A minibinder on the surface of LolB

The surface our binder covered was made mostly of loops, with exposed hydrophobic side chains, charged residues nearby, and stretches of backbone open to hydrogen bonding. It belonged to LolB, an outer-membrane lipoprotein from Candidatus Kinetoplastibacterium.

Here is the target: MLSRLFYTVSLFALCLLSSSCVHKSLINDRAFERTGSFYIVEKENSKTLRAFQGNFFWNDYDEYYEMGLSNFFGKRELYLKVSSENALLRTADGFYLQSLDVDSLVSQFLGYKIPMNSLRLWLKGYFAFNDVPEKLSKDKFNKTNFFVVSEWEVTLSSYDVFGPRKIILQRKQENSSITIKLIVKN

And here is the 65-residue starting binder: DDEEEIKKFQKEGLTVDKVKRLLRKYGSKNSEFFQKAFLRAAKGMSRKEANELFEKAEAEVEAEQ

Structure prediction before any mutation:
């Protein structure tokens, strides 16, 4: 009799803890945090050369930021950590690079220079340009939804209070293209 | 002082009307300050609740144009 009561109370307690852990994403005022899915497609001569998709996270702590790409099974494929003093890139197969130049690090992995420090700001909805970029446009809520910088076509939409929840970077050169899509889930 | 105003906003609690006041004052002129102030006041709220509050306040301010 007592073991059945103990067992049922223990199971109930476990259920409560699990439910509590699953249902809340709380605001952290010390870090900018985004999670979601990503999609990267590289094409050559209208054929898909490479396609890579999965889940991402992005954490920005002011002093540094970090991001990770993983497949849909949870295996981390890429990790990036960037501060003013250093950028570090790491892959699941043990590939490891450091540099002061994060865009060069990313270029060695992806084959394209992505303006990572600009993307950091764009994810927050910050658009500080020295000169007005090509084809800058805004939506009906006066939020930036498209511009061209350094041959990257940048599309932004589905804003929440933290910034855009859909970001598309596209670059086309000659007979090749790369499209990077980020879909924020929270 | 920016920090003093953030603390004042934080003490007032987060309601649609208070977010609307913050949006009118800072939303288009200093979006970074608005975001910082909002997130400080929303600490510990669920992200869903905070976004719903913000979306409602933003829609009401636009409708008042």
């Amino acid at each position: 009799m007592l073991s059945r009561l103990f067992y049922t109370v223990s199971l109930f307690a476990l259920c409560l803890l699990s439910s509590s852990c699953v249902h809340k994403s709380l605001i952290n005022d010390r870090a900018f945090e985004r999670t979601g899915s990503f999609y990267i497609v590289e094409k050559e001569n209208s054929k898909t050369l490479r396609a890579f998709q999965g889940n991402f996270f992005w954490n920005d702590y002011d002093e540094y930021y970090e991001m990770g790409l993983s497949n849909f099974f949870g295996k981390r494929e890429l990790y990036l950590k960037v501060s003013s003093e250093n950028a570090l890139l790491r892959t699941a197969d043990g590939f490891y690079l450091q540099s002061l130049d994060v865009d060069s690090l990313v270029s060695q992995f992806l084959g394209y220079k992505i303006p990572m420090n600009s993307l950091r700001l764009w994810l927050k909805g910050y658009f500080a340009f020295n000169d007005v970029p090509e084809k800058l446009s805004k939506d009906k809520f006066n939020k930036t939804n498209f511009f061209v910088v350094s041959e990257w076509e940048v599309t932004l939409s589905s804003y929440d209070v933290f910034g855009p929840r859909k970001i598309i970077l596209q670059r086309k050169q000659e007979n090749s293209s790369i499209t990077i899509k980020l879909i924020v889930k929270n | 002082d920016d920090e003093e105003e953030i603390k004042k906003f934080q003490k007032e609690g987060l309601t649609v009307d208070k977010v609307k006041r913050l949006l009118r004052k800072y939303g288009s002129k200093n979006s970074e300050f608005f975001q910082k102030a909002f997130l400080r006041a929303a600490k510990g709220m669920s992200r869903k609740e905070a976004n719903e509050l913000f979306e409602k306040a933003e829609a009401e301010v636009e409708a008042e144009q």

Every structure and change in binding I describe was computed, not measured.

At the start, the binder used its third and fourth helices and the loop between them. Its F38, L39 and F54 covered a patch formed by target I27, V161 and F162, while its E58 formed a salt bridge with target K143. This design was our first running best, and each variant was made by mutating the running best of the moment.

With F to W at position 38 and S to N at position 46, the binder was predicted to bind far less tightly. Binder F38, in helix 3, had rested on target V161, while S46 only grazed the target from the connecting loop. The variant could not be placed reliably. Tryptophan may have been too bulky, but neither mutation was tested alone.

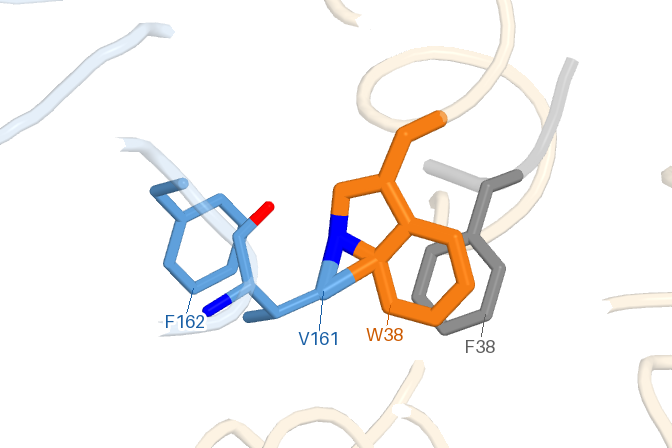
F to W at position 38 near target V161 and F162, with the old side chain gray, the new one orange and target residues blue. The close-ups each come from a single predicted structure, whose polar contacts are dashed; only those that persist from model to model count as bonds in the text.

Modeling suggested that, upon N to S at position 30 and F to Y at position 54, the binder gained a great deal of affinity. In helix 4, Y54 kept the ring's packing on target D160 and V161 and added a hydrogen bond to target K143, as its hydroxyl would allow. Binder S30, in a loop, only brushed target N142, but its neighbor S31 now engaged target N142 and K143. Either mutation could have helped, and both were carried forward.

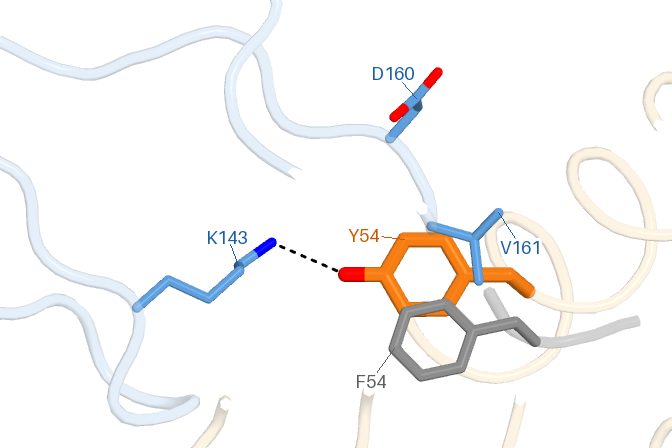
F to Y at position 54, with target K143, D160 and V161.

The variant with A to K at position 50 looked, in the prediction, like a worse binder than the running best. The small helix 4 alanine had sat against target I27. Lysine gave up that contact, and binder L39, A42 and G44 lost their hold on the same isoleucine, suggesting that a long, charged side chain disturbed this hydrophobic corner.

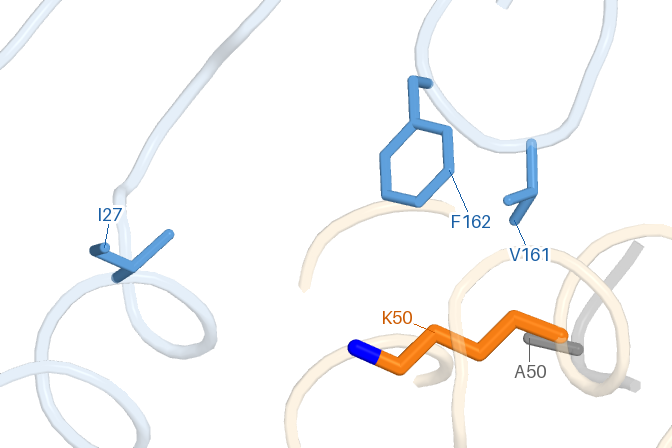
A to K at position 50, with target I27, V161 and F162.

The variant with L to F at position 39 and R to N at position 47 was dropped, as it was predicted to bind worse. Binder L39 had touched target I27, V161 and F162, and binder R47 had hydrogen-bonded to the backbone of target S25 and E33. Both replacements still reached target F162, but the binder shifted and they now engaged target R30. The new contacts apparently did not repay the old.

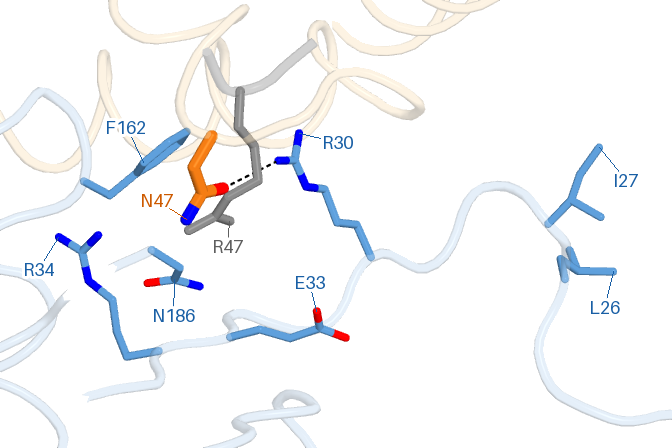
R to N at position 47, with target residues including R30, E33 and F162.

When E to F at position 32 and Y to V at position 54 were introduced, the modeled complex was far weaker. Binder E32 had leaned on target Y126, and Y54 had tied helix 4 to target K143, D160 and V161. No dependable arrangement emerged. Valine lacks tyrosine's reach and hydroxyl, a plausible cost, though the other mutation may share the blame.

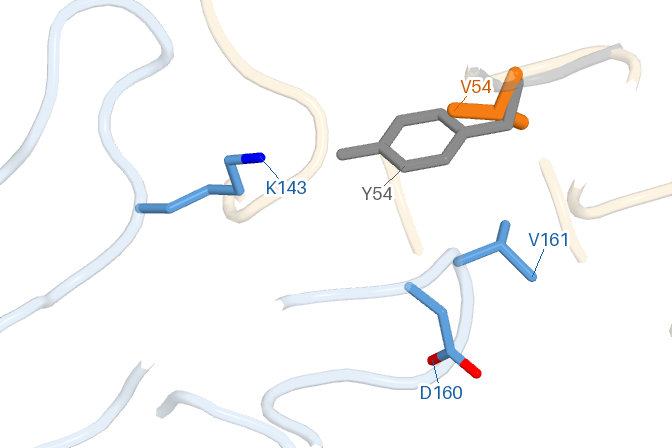
Y to V at position 54, laid onto the earlier pose, with target K143, D160 and V161.

Together, N to H at position 51 and Y to W at position 54 appeared to impair predicted binding severely. Both original residues had lain against target D160 and V161, with binder N51 hydrogen-bonding to the valine's backbone. Two larger side chains a helical turn apart may have crowded this spot, but the variant's placement was too uncertain to tell.

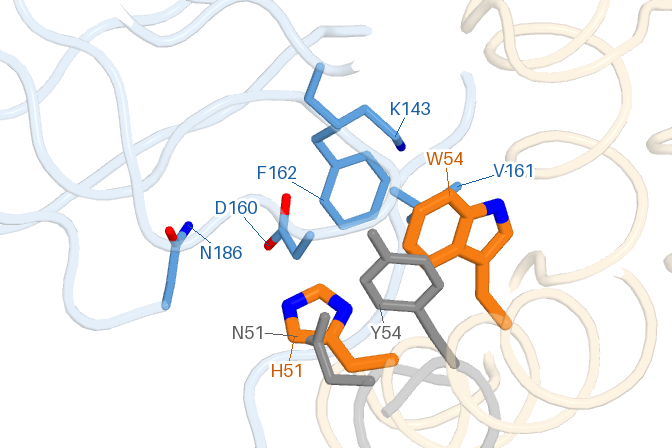
Y to W at position 54 and N to H at position 51, with target residues including K143, D160 and V161.

With Q to N at position 35 and V to I at position 61, the binder was expected to bind less tightly. From helix 3, Q35 had hydrogen-bonded to the backbone of target K124 and F162. Asparagine, one carbon shorter, hardly reached them. Binder position 61 touched target F141 either way, so the lost reach seemed the likelier cause.

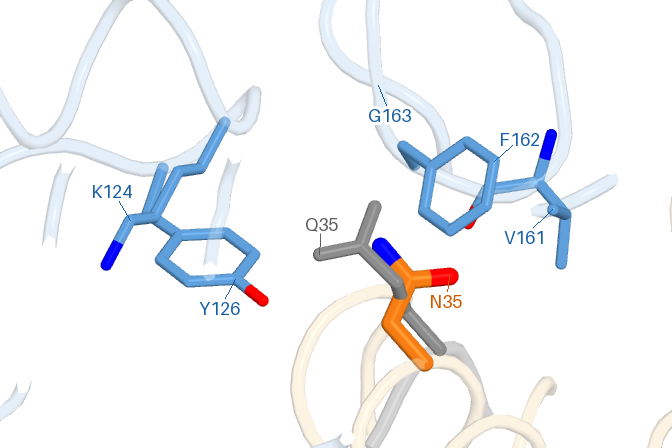
Q to N at position 35, with target residues including K124, V161 and F162.

Modeling suggested that, upon A to T at position 50 and E to L at position 58, the binder lost much of its affinity. Threonine added a branch where alanine had met target I27, and leucine could not reproduce the glutamate's salt bridge to target K143. Either could have hurt, and there was no trustworthy structure to inspect.

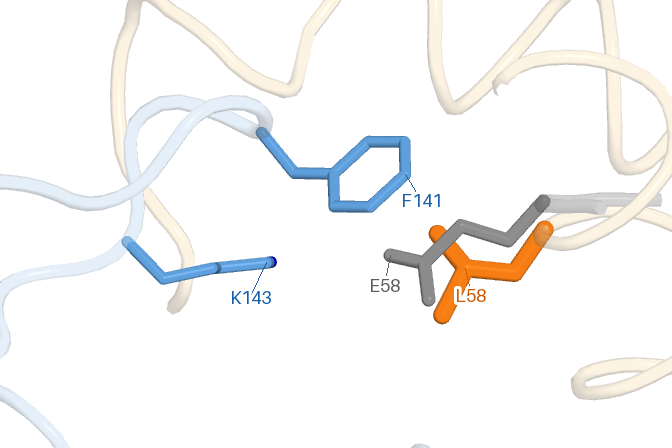
E to L at position 58, with target F141 and K143.

The variant with L to R at position 39 and A to L at position 50 looked like a far worse binder than the running best in the model. Binder R39 left target I27 and V161 for target A31, while binder L50 spread over target I27, V161 and F162. Farther off, binder S31 and V61 lost their contacts, so the added bulk may have unseated the other end of the interface.

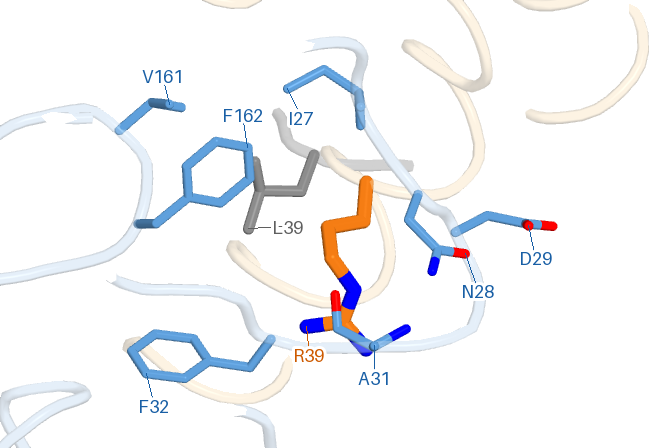
L to R at position 39, with target residues including I27, A31 and F162.

The variant with S to T at position 30 was set aside, with far worse predicted binding. Serine had only skimmed target N142, and threonine found no stable partner. Next door, binder S31 traded target N142 and K143 for target G125. Perhaps the branched side chain reshaped the loop, since its own contacts could not explain so large a loss.

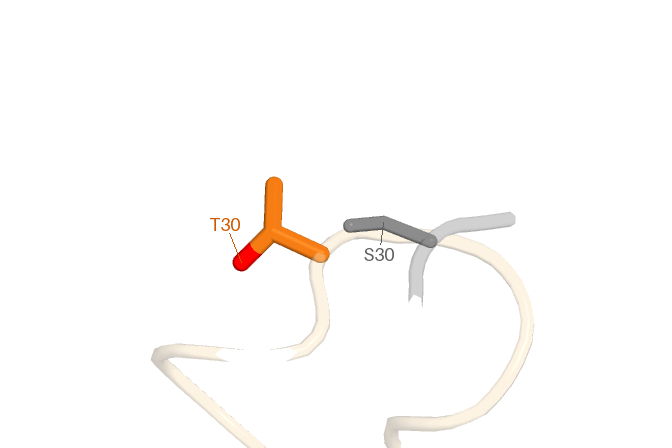
S to T at position 30, with no target residue close enough to draw.

When G to E at position 44 was introduced, the computed complex was much weaker. This loop glycine had made a backbone-to-backbone hydrogen bond with target I27, and the variant found no convincing fit. Glycine permits backbone angles that other residues resist, and this turn may have needed them.

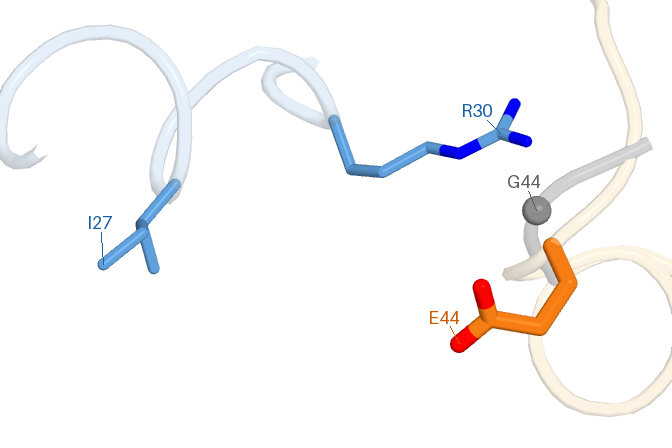
G to E at position 44, with target I27 and R30.

Combining M to K at position 45 with N to E at position 51 appeared to impair modeled binding greatly. Binder M45 had bonded to target I27 through its backbone, and binder N51 had sat against target D160. A glutamate there might repel that aspartate, but with two mutations and no reliable placement, this remained a guess.

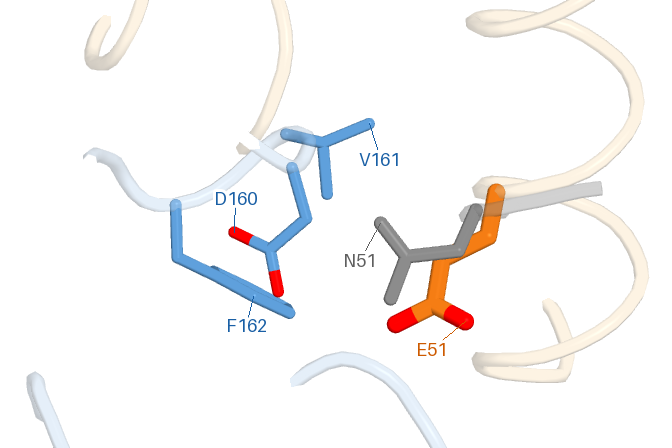
N to E at position 51, with target D160, V161 and F162.

With S to F at position 31, the binder was predicted to bind far more tightly. At the start of helix 3, serine had touched target K143 and hydrogen-bonded to the backbone of target N142. Phenylalanine gave up that bond and packed against target K143 and Y159. A lysine's hydrocarbon stem and a tyrosine's ring make good partners for an aromatic side chain, which probably explained the gain. This became the running best.

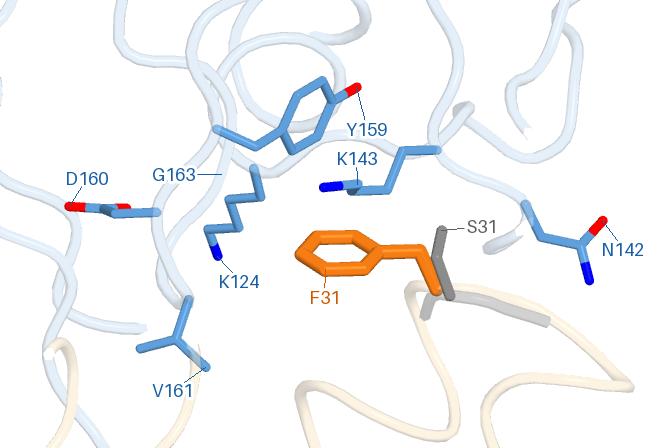
S to F at position 31, with target residues including N142, K143 and Y159.

Modeling suggested that, upon E to D at position 58, the binder lost affinity. Aspartate still touched target F141 from helix 4, but the salt bridge to target K143 was gone. The charge was unchanged, so length seemed to matter.

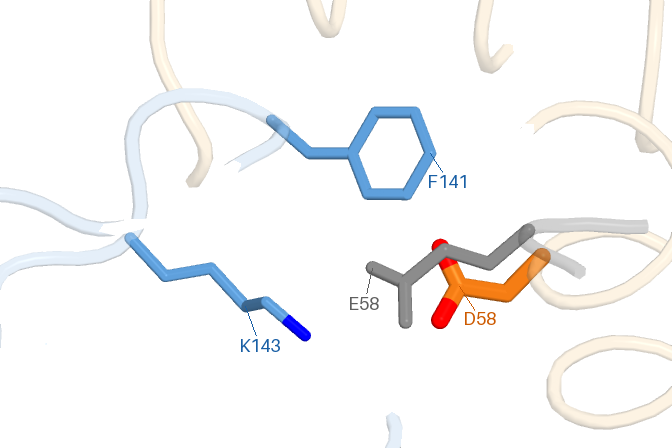
E to D at position 58, with target F141 and K143.

The variant with S to G at position 28 and E to W at position 58 looked, by prediction, much worse than the running best. Binder W58 lay against target F141 and K143 without a salt bridge, and binder Y54 lost its hydrogen bond to that lysine. In helix 2, binder positions 27 and 28 lost their backbone bonds to target N142, although binder K29 gained one. Losses at either site may have contributed.

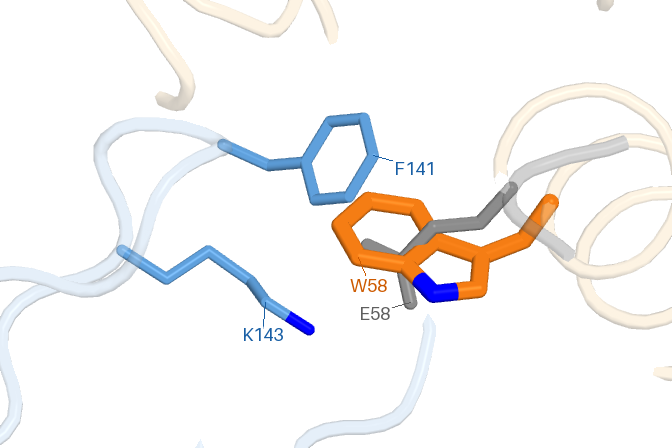
E to W at position 58, with target F141 and K143.

The variant with A to G at position 42 was discarded, as its computed binding was far worse. Alanine had made only glancing contact with target I27, too little to explain why the variant had no reliable placement. Glycine may instead have loosened the end of helix 3.

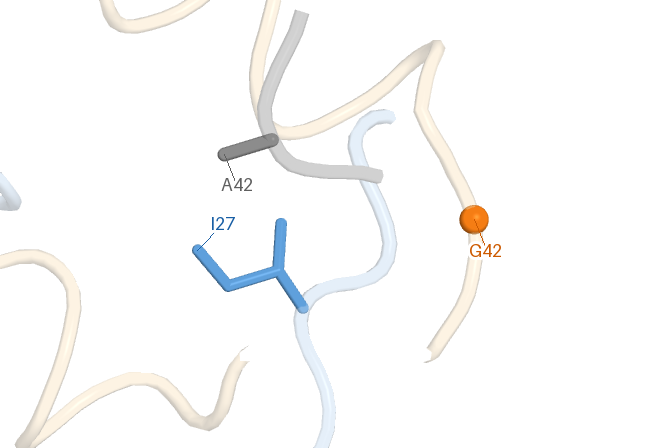
A to G at position 42, laid onto the earlier pose, with target I27.

The best design overall carried N to S at position 30, S to F at position 31 and F to Y at position 54. It was predicted to bind far better than the start, with a confidently modeled interface.

Here is its sequence: DDEEEIKKFQKEGLTVDKVKRLLRKYGSKSFEFFQKAFLRAAKGMSRKEANELYEKAEAEVEAEQ

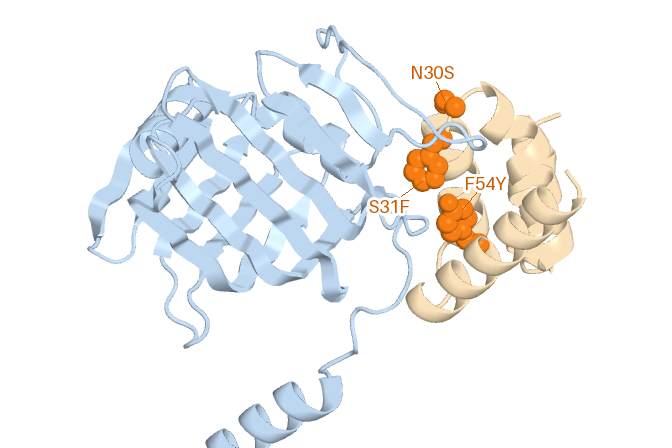
The final complex, with the target pale blue, the binder pale orange and the side chains that differ from the start as orange spheres.

So what did LolB want from a binder? The predictions favored surrounding target K143 with a phenylalanine at binder position 31, a hydrogen-bonding tyrosine at 54 and a glutamate at 58, long enough for a salt bridge. They favored keeping hydrophobic binder F38, L39 and a small A50 over target I27, V161 and F162, with polar binder Q35, R47 and N51 reaching the target's backbone, although most of these were changed only in pairs. They also favored preserving binder S30, A42 and G44, probably for backbone shape. What they argued against was shortening the polar side chains that reached across, adding bulk or charge over the hydrophobic patch, and disturbing the turns that positioned these contacts.